Designing a nanobody against a DUF433 domain-containing protein

The target, a DUF433 domain-containing protein from the PVC group of bacteria, poses a problem of mixed chemistry. The site consists of helices and a short loop, where hydrophobic side chains lie among amides and charges of both signs. A binder has to cover the greasy parts without burying a polar group that then lacks a partner.

Target sequence: MATTAYRYLVRLPGVCQERTIVEGTRIGVHDVVGLIVNGATLEDVLRSFPDLSRAQVYECLAYYEDHRTEIDALVADQMAGPSA

Starting nanobody sequence: QVQLQESGGGLEQAGDSLRLSCAASGLTSSGNMSGWFRQAPGKEREFVAYISQRVGSTYYTNSVKGRFTISRDNAKNTVYLQMNSLKPEDTAVYYCARQEIIRSPGGVEFPPYWGQGTQVTVSS

Computed backbone of the complex, before any changes:
Amino acid sequence: MATTAYRYLVRLPGVCQERTIVEGTRIGVHDVVGLIVNGATLEDVLRSFPDLSRAQVYECLAYYEDHRTEIDALVADQMAGPSA
Amino acid sequence: QVQLQESGGGLEQAGDSLRLSCAASGLTSSGNMSGWFRQAPGKEREFVAYISQRVGSTYYTNSVKGRFTISRDNAKNTVYLQMNSLKPEDTAVYYCARQEIIRSPGGVEFPPYWGQGTQVTVSS
């Protein structure tokens, strides 16, 4: 039960600026949430990230509900674009 | 196609209030994000605030928390930025932005659309 809160999510040293990501990928919780808040459906998310399962996507959304400030900041940064 | 028009900018004194508006037309998505960004002379464009219709949440950069409020009037398809307790460091061109989702077989994209900007100047 050691990983009980977040079965699929990790933070790794030197990976994605130590943001919370789906284990085994470079896909951040904020990448998934960013699509959803912009009106993407679950099926849209699965097409955009075909390596993710539904369970992994749902855990990203659960993480978001408990960490809104963290994830909202990252989503806001994406809206500005990489070199705007 | 989406078109954004900002209004409400002007010259204010420190401590005053100002309300910016951003009217949008050509929207095709029911779940959208709208935001305000600003660019001061000699600085990069920075995030100010966003509002998400789908999750009903707002987020603000630290320097404006408690002073600025983003809101939305869905009937008018307009997003507002109420700016209270203005400071000289709030001087900037303010841009509204909106993302419109584009669906394809390979997934989704949500390119940003930007307004032309409205100048806000705050004297001490």

Structures and outcomes here are all computed: each verdict comes from a model of the interface, with no assay behind it. Numbering is sequential along each chain and follows no antibody scheme. Every swap is in the binder, and each mutant is compared with the parent sequence, the best design so far. A mutant's swaps are carried forward only if it improves on that parent.

1. The first mutant combines G31N in CDR1 with V55Y in CDR2. The starting design has no reliable pose, so neither old residue has contacts to report. The modelled interface improves, and this becomes the parent sequence. Y55 packs against target I36, V37, Y64 and R68, while N31 only grazes target V37, N38 and G39. The broad aromatic ring probably supplies an anchor, though the swaps are not tested separately.

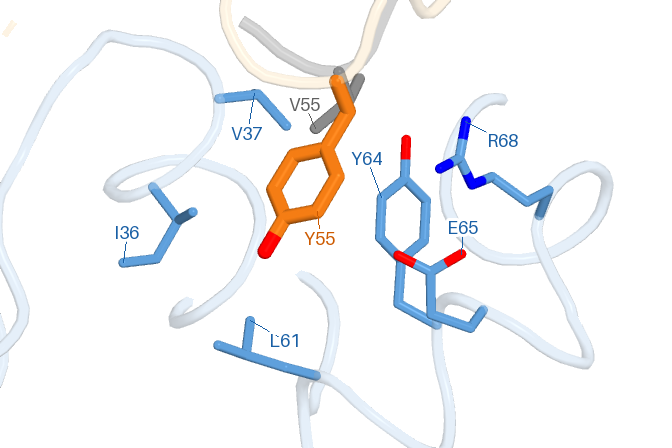
V55Y beside target I36, V37, Y64 and R68, with the old side chain gray, the new one orange and target residues blue, as in all the close-ups. Throughout, dashed lines are the polar contacts of just the one model drawn; the discussion ignores those that don't recur across predictions.

2. Next come S34G and Y59W. S34 brushes target M79, and Y59 rests on target D72, A73 and A76. The pair is predicted to be damaging, and no dependable pose remains. Tryptophan may fit this helix face poorly, or glycine may loosen CDR1.

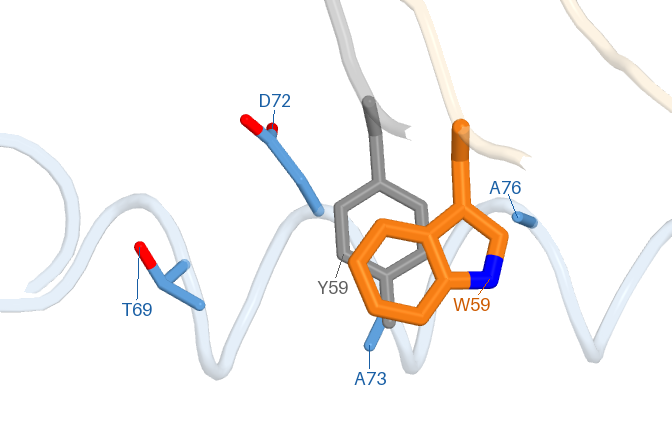
Y59W with target T69, D72, A73 and A76.

3. This mutant carries S52T, Y55H and F110L. S52 hydrogen-bonds to the backbone of target V37, Y55 covers the patch around target Y64, and F110 in CDR3 lies against target L35 and N38. Together they are predicted to destabilize the complex severely, leaving its placement uncertain. The smaller, more polar histidine may cover the patch less well than tyrosine, but the blame cannot be assigned.

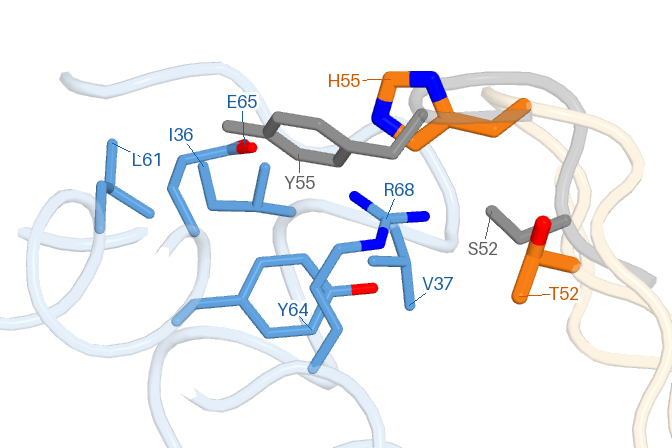
Y55H and S52T near target I36, V37, Y64 and R68.

4. N31H and M33H both alter CDR1. N31 makes only glancing contact, whereas M33 packs on target V37, N38, V75 and M79 and hydrogen-bonds through its backbone to target N38. The modelled interface deteriorates and loses its defined pose. A rigid imidazole at 33 may be awkward among these mostly aliphatic neighbors.

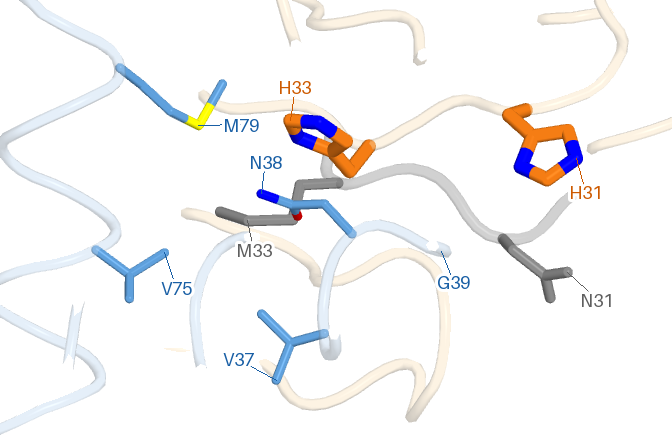
M33H and N31H with target V37, N38, G39, V75 and M79.

5. S57Y and I101R replace a serine that hydrogen-bonds to target Y64 and R68 and an isoleucine that sits on target A40. The combination is predicted to be highly damaging, with no credible pose. Both new residues are larger, so crowding is plausible, and arginine also brings charge to a nonpolar contact.

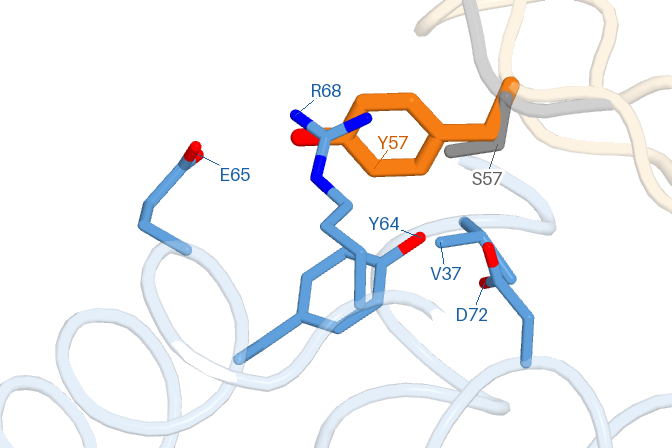
S57Y, laid onto the parent's pose, near target Y64, E65, R68 and D72.

6. Here the swaps are N32Q, M33V and Y50R. N32 skims target V37 and N38, M33 reaches from those residues to target M79, and Y50 packs on target D72 and A76 while hydrogen-bonding to the aspartate. The mutant is predicted to destabilize the complex, and the model cannot place it with confidence. Arginine could in principle pair with target D72, but may be a poor substitute for a flat ring against the helix.

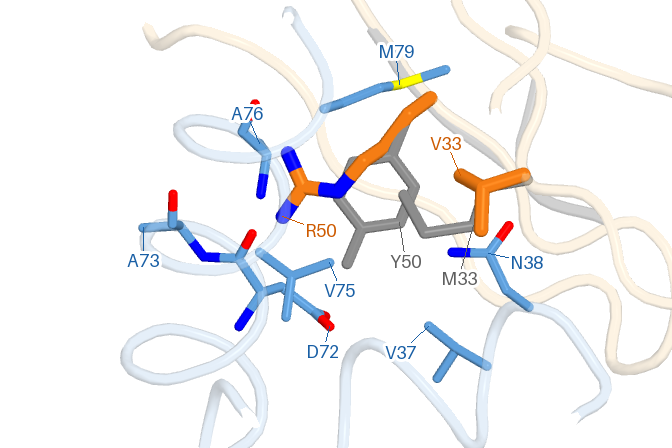
Y50R and M33V, laid onto the parent's pose, with target V37, N38, D72, A76 and M79.

7. S34T, Y59Q and F110T change a light contact with target M79, the ring over target D72, A73 and A76, and the ring against target L35 and N38. The modelled interface deteriorates sharply, and no clear pose survives. Trading both aromatics for smaller polar residues probably removes too much nonpolar surface.

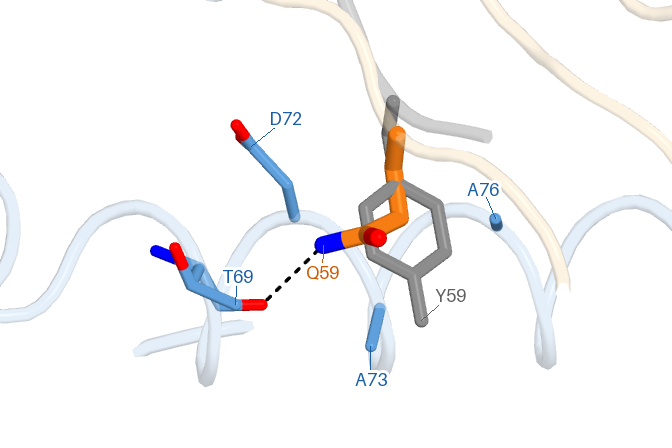
Y59Q beside target T69, D72, A73 and A76.

8. Y55M is paired with F110G. The tyrosine covers target I36, V37, Y64 and R68, and the phenylalanine covers target L35 and N38. These swaps are predicted to be very damaging, and the binder has no settled position. Methionine is hydrophobic but lacks a flat face, and glycine offers no side chain, so both patches may be left underfilled.

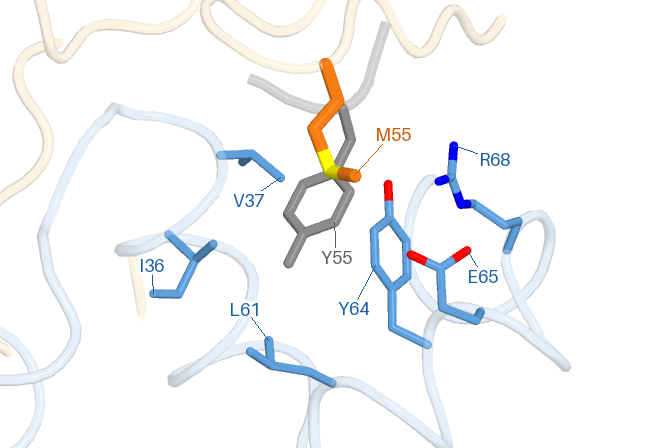
Y55M, laid onto the parent's pose, near target I36, V37, Y64 and R68.

9. A97P, P105N and F110N all fall in CDR3. A97 and P105 lightly touch target M79 and R47, respectively, and F110 packs on target L35 and N38. The modelled interface deteriorates, again without a trustworthy pose. Asparagine is a poor match for a leucine partner, and a new proline could distort the base of the loop.

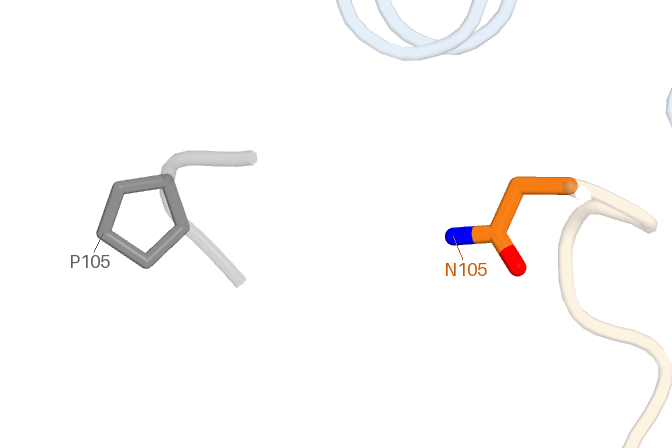
P105N, laid onto the parent's pose, with no target residue close enough to be drawn.

10. This mutant combines S57D, P105N and V108F. S57 hydrogen-bonds to target Y64 and R68, and P105 grazes target R47. V108 packs on target L35 and D44, with its backbone bonded to target S48. The set is predicted to be tolerated, with no real change, so the parent sequence stays. D57 keeps the bond to target Y64 and forms a salt bridge with target R68, but sits near the like charge of target D72. F108 extends to target A40, N105 makes no lasting contact, and M33 loses its backbone bond to target N38. Gains and costs seem to cancel.

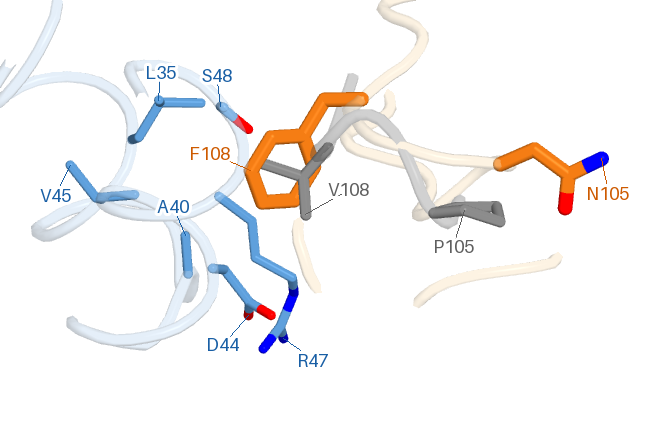
V108F and P105N with target L35, A40, D44, R47 and S48.

11. Now consider M33T, Q99M and F110L. M33 spans target V37, N38, V75 and M79. Q99 hydrogen-bonds to target N38 and packs on it and on target M79, while F110 meets target L35 and N38. The mutant is predicted to be strongly advantageous and becomes the parent sequence. T33 keeps the backbone bond to target N38 and adds a side-chain bond, M99 packs on target M79, and L110 retains the phenylalanine's partners. Y50 loses its bond to target D72 but gains packing on target V75 and M79. The likely logic is a division of labor, with threonine serving the amide and methionine the hydrophobic surface. F110L also appears in mutant 3, so it is either harmless there or dependent on its companions.

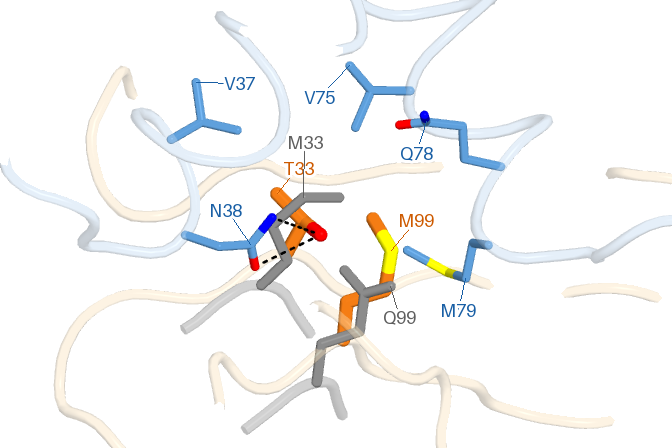
M33T and Q99M among target V37, N38, V75, Q78 and M79.

12. G35A, R54E and R103P come next. G35 is just in reach of target M79. R54 packs on target I36 and V37 and hydrogen-bonds to the backbone of target I36 and A40. R103 bonds to the backbone of target G39 and forms a salt bridge with target D44. The swaps are predicted to destabilize the complex greatly, and no firm pose is found. Neither glutamate nor proline can donate the arginines' hydrogen bonds, which probably matters.

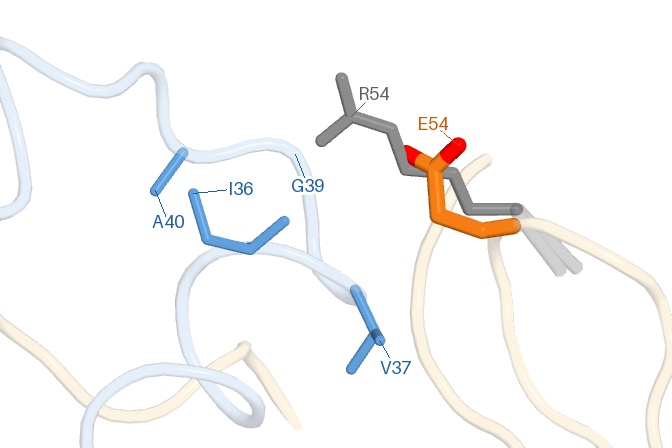
R54E, laid onto the parent's pose, near target I36, V37, G39 and A40.

13. T33A, Y50S and L110F alter the threonine bonded to target N38, the ring lying across target D72, V75, A76 and M79, and the leucine on target L35 and N38. The modelled interface deteriorates badly and the pose becomes unreliable. Earlier parents accommodate F110, so the missing threonine hydroxyl and tyrosine ring are the likelier causes.

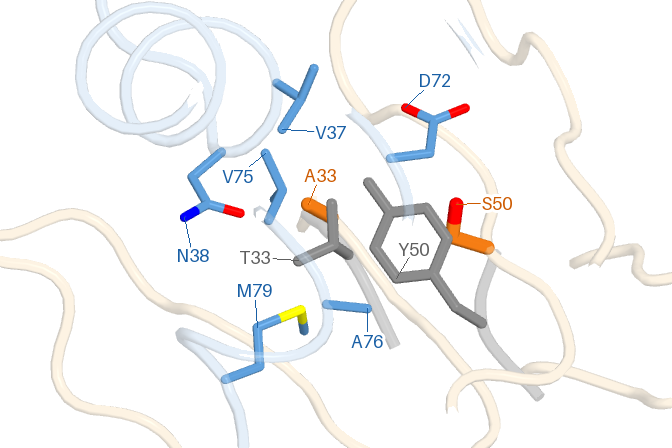
Y50S and T33A with target V37, N38, D72, V75, A76 and M79.

14. This mutant has R54G, Y55V and P112T. R54 and Y55 both pack on target I36 and V37, with Y55 also reaching target Y64 and R68, and P112 brushes target M79. The result is predicted to be severely damaging. G54 and V55 keep no consistent target contact, although T112 packs on target M79 and hydrogen-bonds to its backbone. That local gain apparently cannot replace the CDR2 anchor.

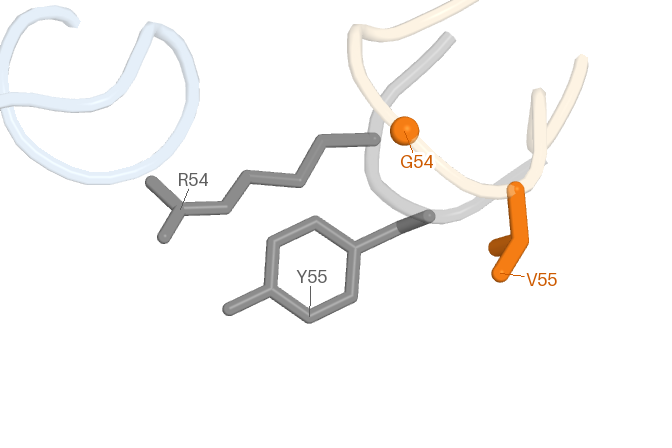
Y55V and R54G, with the old binder laid onto the new pose and no target residue close enough to be drawn.

15. S57H accompanies V108M. In this parent S57 only skirts target Y64, R68 and D72, while V108 packs on target L35 and D44 and bonds through its backbone to target S48. The pair is predicted to destabilize the complex. H57 packs on and hydrogen-bonds to target Y64 and R68, and M108 reaches target A40 but drops the bond to target S48. Meanwhile, Y55 loses its packing on target R68, and R103 its packing on target D44. The new side chains may gain contacts at their neighbors' expense.

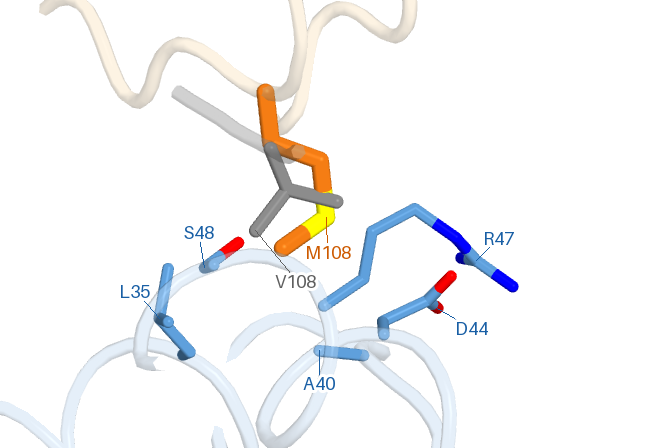
V108M beside target L35, A40, D44, R47 and S48.

16. Y50F, S104Q and L110Y are tried together. Y50 covers target D72, V75, A76 and M79, S104 grazes target R47, and L110 packs on target L35 and N38. The modelled interface deteriorates markedly. F50 no longer meets target V75, Q104 stays peripheral, and Y110 adds contact with target G34 and a hydrogen bond to target Q78. T33 loses its packing on target V37 and N38, suggesting that the larger residue at 110 or the missing hydroxyl at 50 disturbs the central fit.

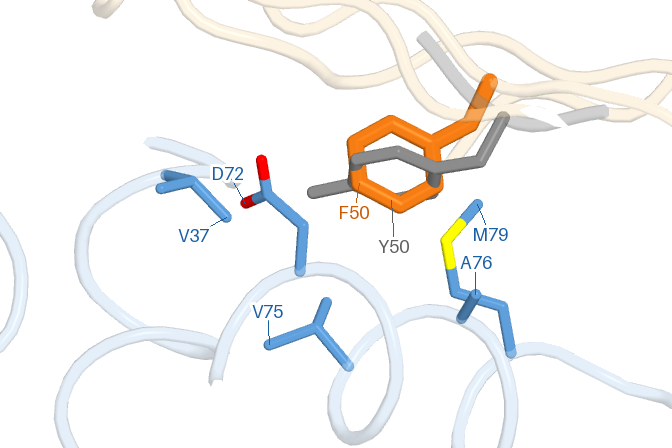
Y50F with target V37, D72, V75, A76 and M79.

17. The swaps here are S57G, Y59F and L110P. S57 sits at the edge of target Y64, R68 and D72, Y59 rests on target T69 and A73, and L110 lies on target L35 and N38. They are predicted to be very damaging, with no convincing pose. Proline may both shorten the hydrophobic contact and bend CDR3, though the lost hydroxyls could contribute.

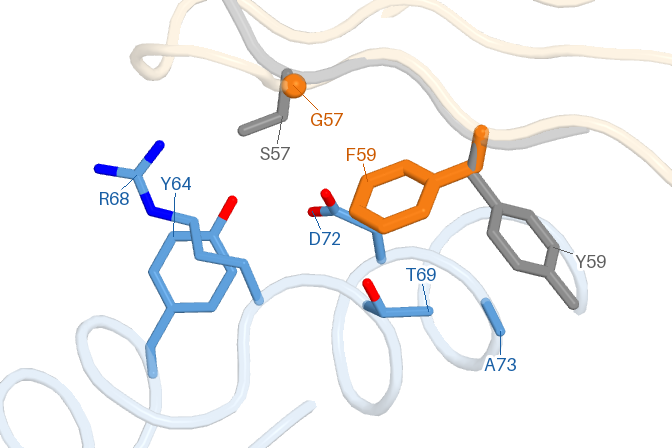
Y59F and S57G, laid onto the parent's pose, near target Y64, R68, T69, D72 and A73.

18. I101L, S104L and P112T all modify CDR3. I101 packs on target A40, while S104 and P112 make slight contact with target R47 and M79, respectively. This set is predicted to stabilize the complex and is carried into the parent sequence. L101 stays on target A40 and L104 remains peripheral. T112 packs on target M79 and hydrogen-bonds to its backbone, and M99 gains contact with target N38 and Q78. The bond seen in mutant 14 plausibly helps now that CDR2 is intact, although no mutant isolates it.

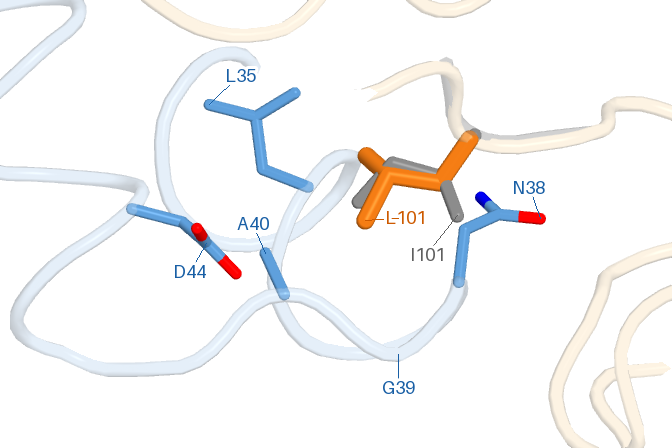
I101L with target L35, N38, G39, A40 and D44.

19. S34A, E109T and P111E change a serine that brushes target M79 and residues with no persistent target contact. The mutant is predicted to be damaging. The new residues touch the target no more than the old ones, so their own contacts do not explain this. Elsewhere, Q53 gains contacts with target V37 and N38, but T33 loses its packing on both and its backbone bond to target N38, hinting at a shift in the loops.

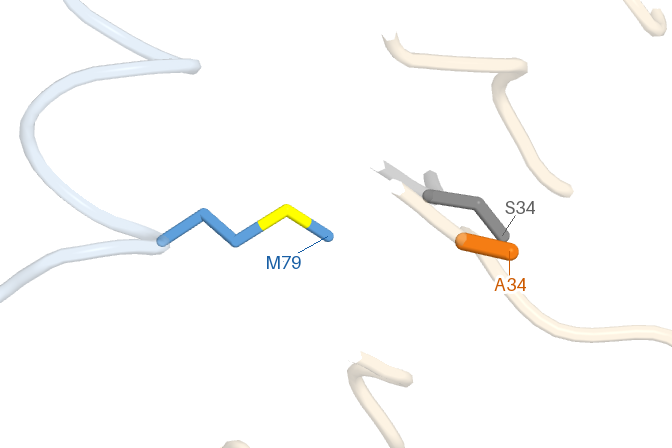
S34A beside target M79.

The best design is mutant 18, which carries G31N, M33T, V55Y, Q99M, I101L, S104L, F110L and P112T. Its modelled interface is much better than that of the start, although it is predicted with only moderate confidence.

Final nanobody sequence: QVQLQESGGGLEQAGDSLRLSCAASGLTSSNNTSGWFRQAPGKEREFVAYISQRYGSTYYTNSVKGRFTISRDNAKNTVYLQMNSLKPEDTAVYYCARMELIRLPGGVELPTYWGQGTQVTVSS

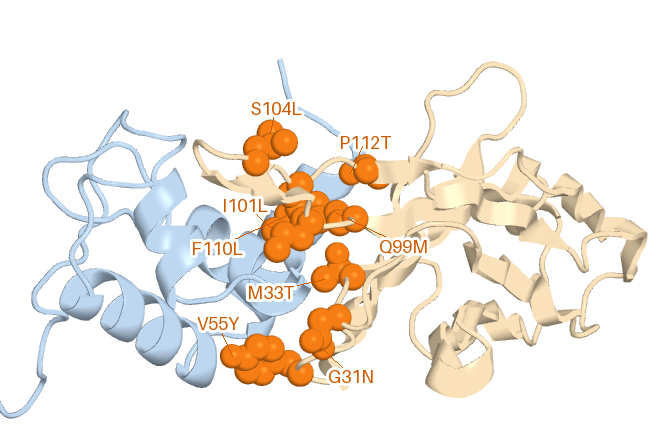
The whole final complex, with the target pale blue, the binder pale orange and side chains that differ from the start as orange spheres.

What does this target want from a binder? Because the swaps come in groups, each preference is an inference. At the center, the predictions favor a small hydrogen-bonding residue, T33, against target N38, with flexible hydrophobic side chains, M99 and L110, covering target M79 and L35. T112 adds a bond to the backbone of target M79, L101 covers target A40, and framework residues F37, F47 and W114 pack around target A76, M79 and A80.

Along the helices, the predictions favor tyrosines: Y55 against target V37, Y64 and R68, Y50 across target D72 to M79, and Y59 on target T69 and A73. They also favor keeping R54 and R103 as donors to the target backbone from I36 to A40, with R103 pairing with target D44.

The predictions argue against replacing those tyrosines or arginines, putting glycine, proline or a polar residue at 110, or placing a ring at 57. Even swaps with little target contact, as at 34, 109 and 111, can carry a cost, and added contacts do not appear to pay when they displace the central ones.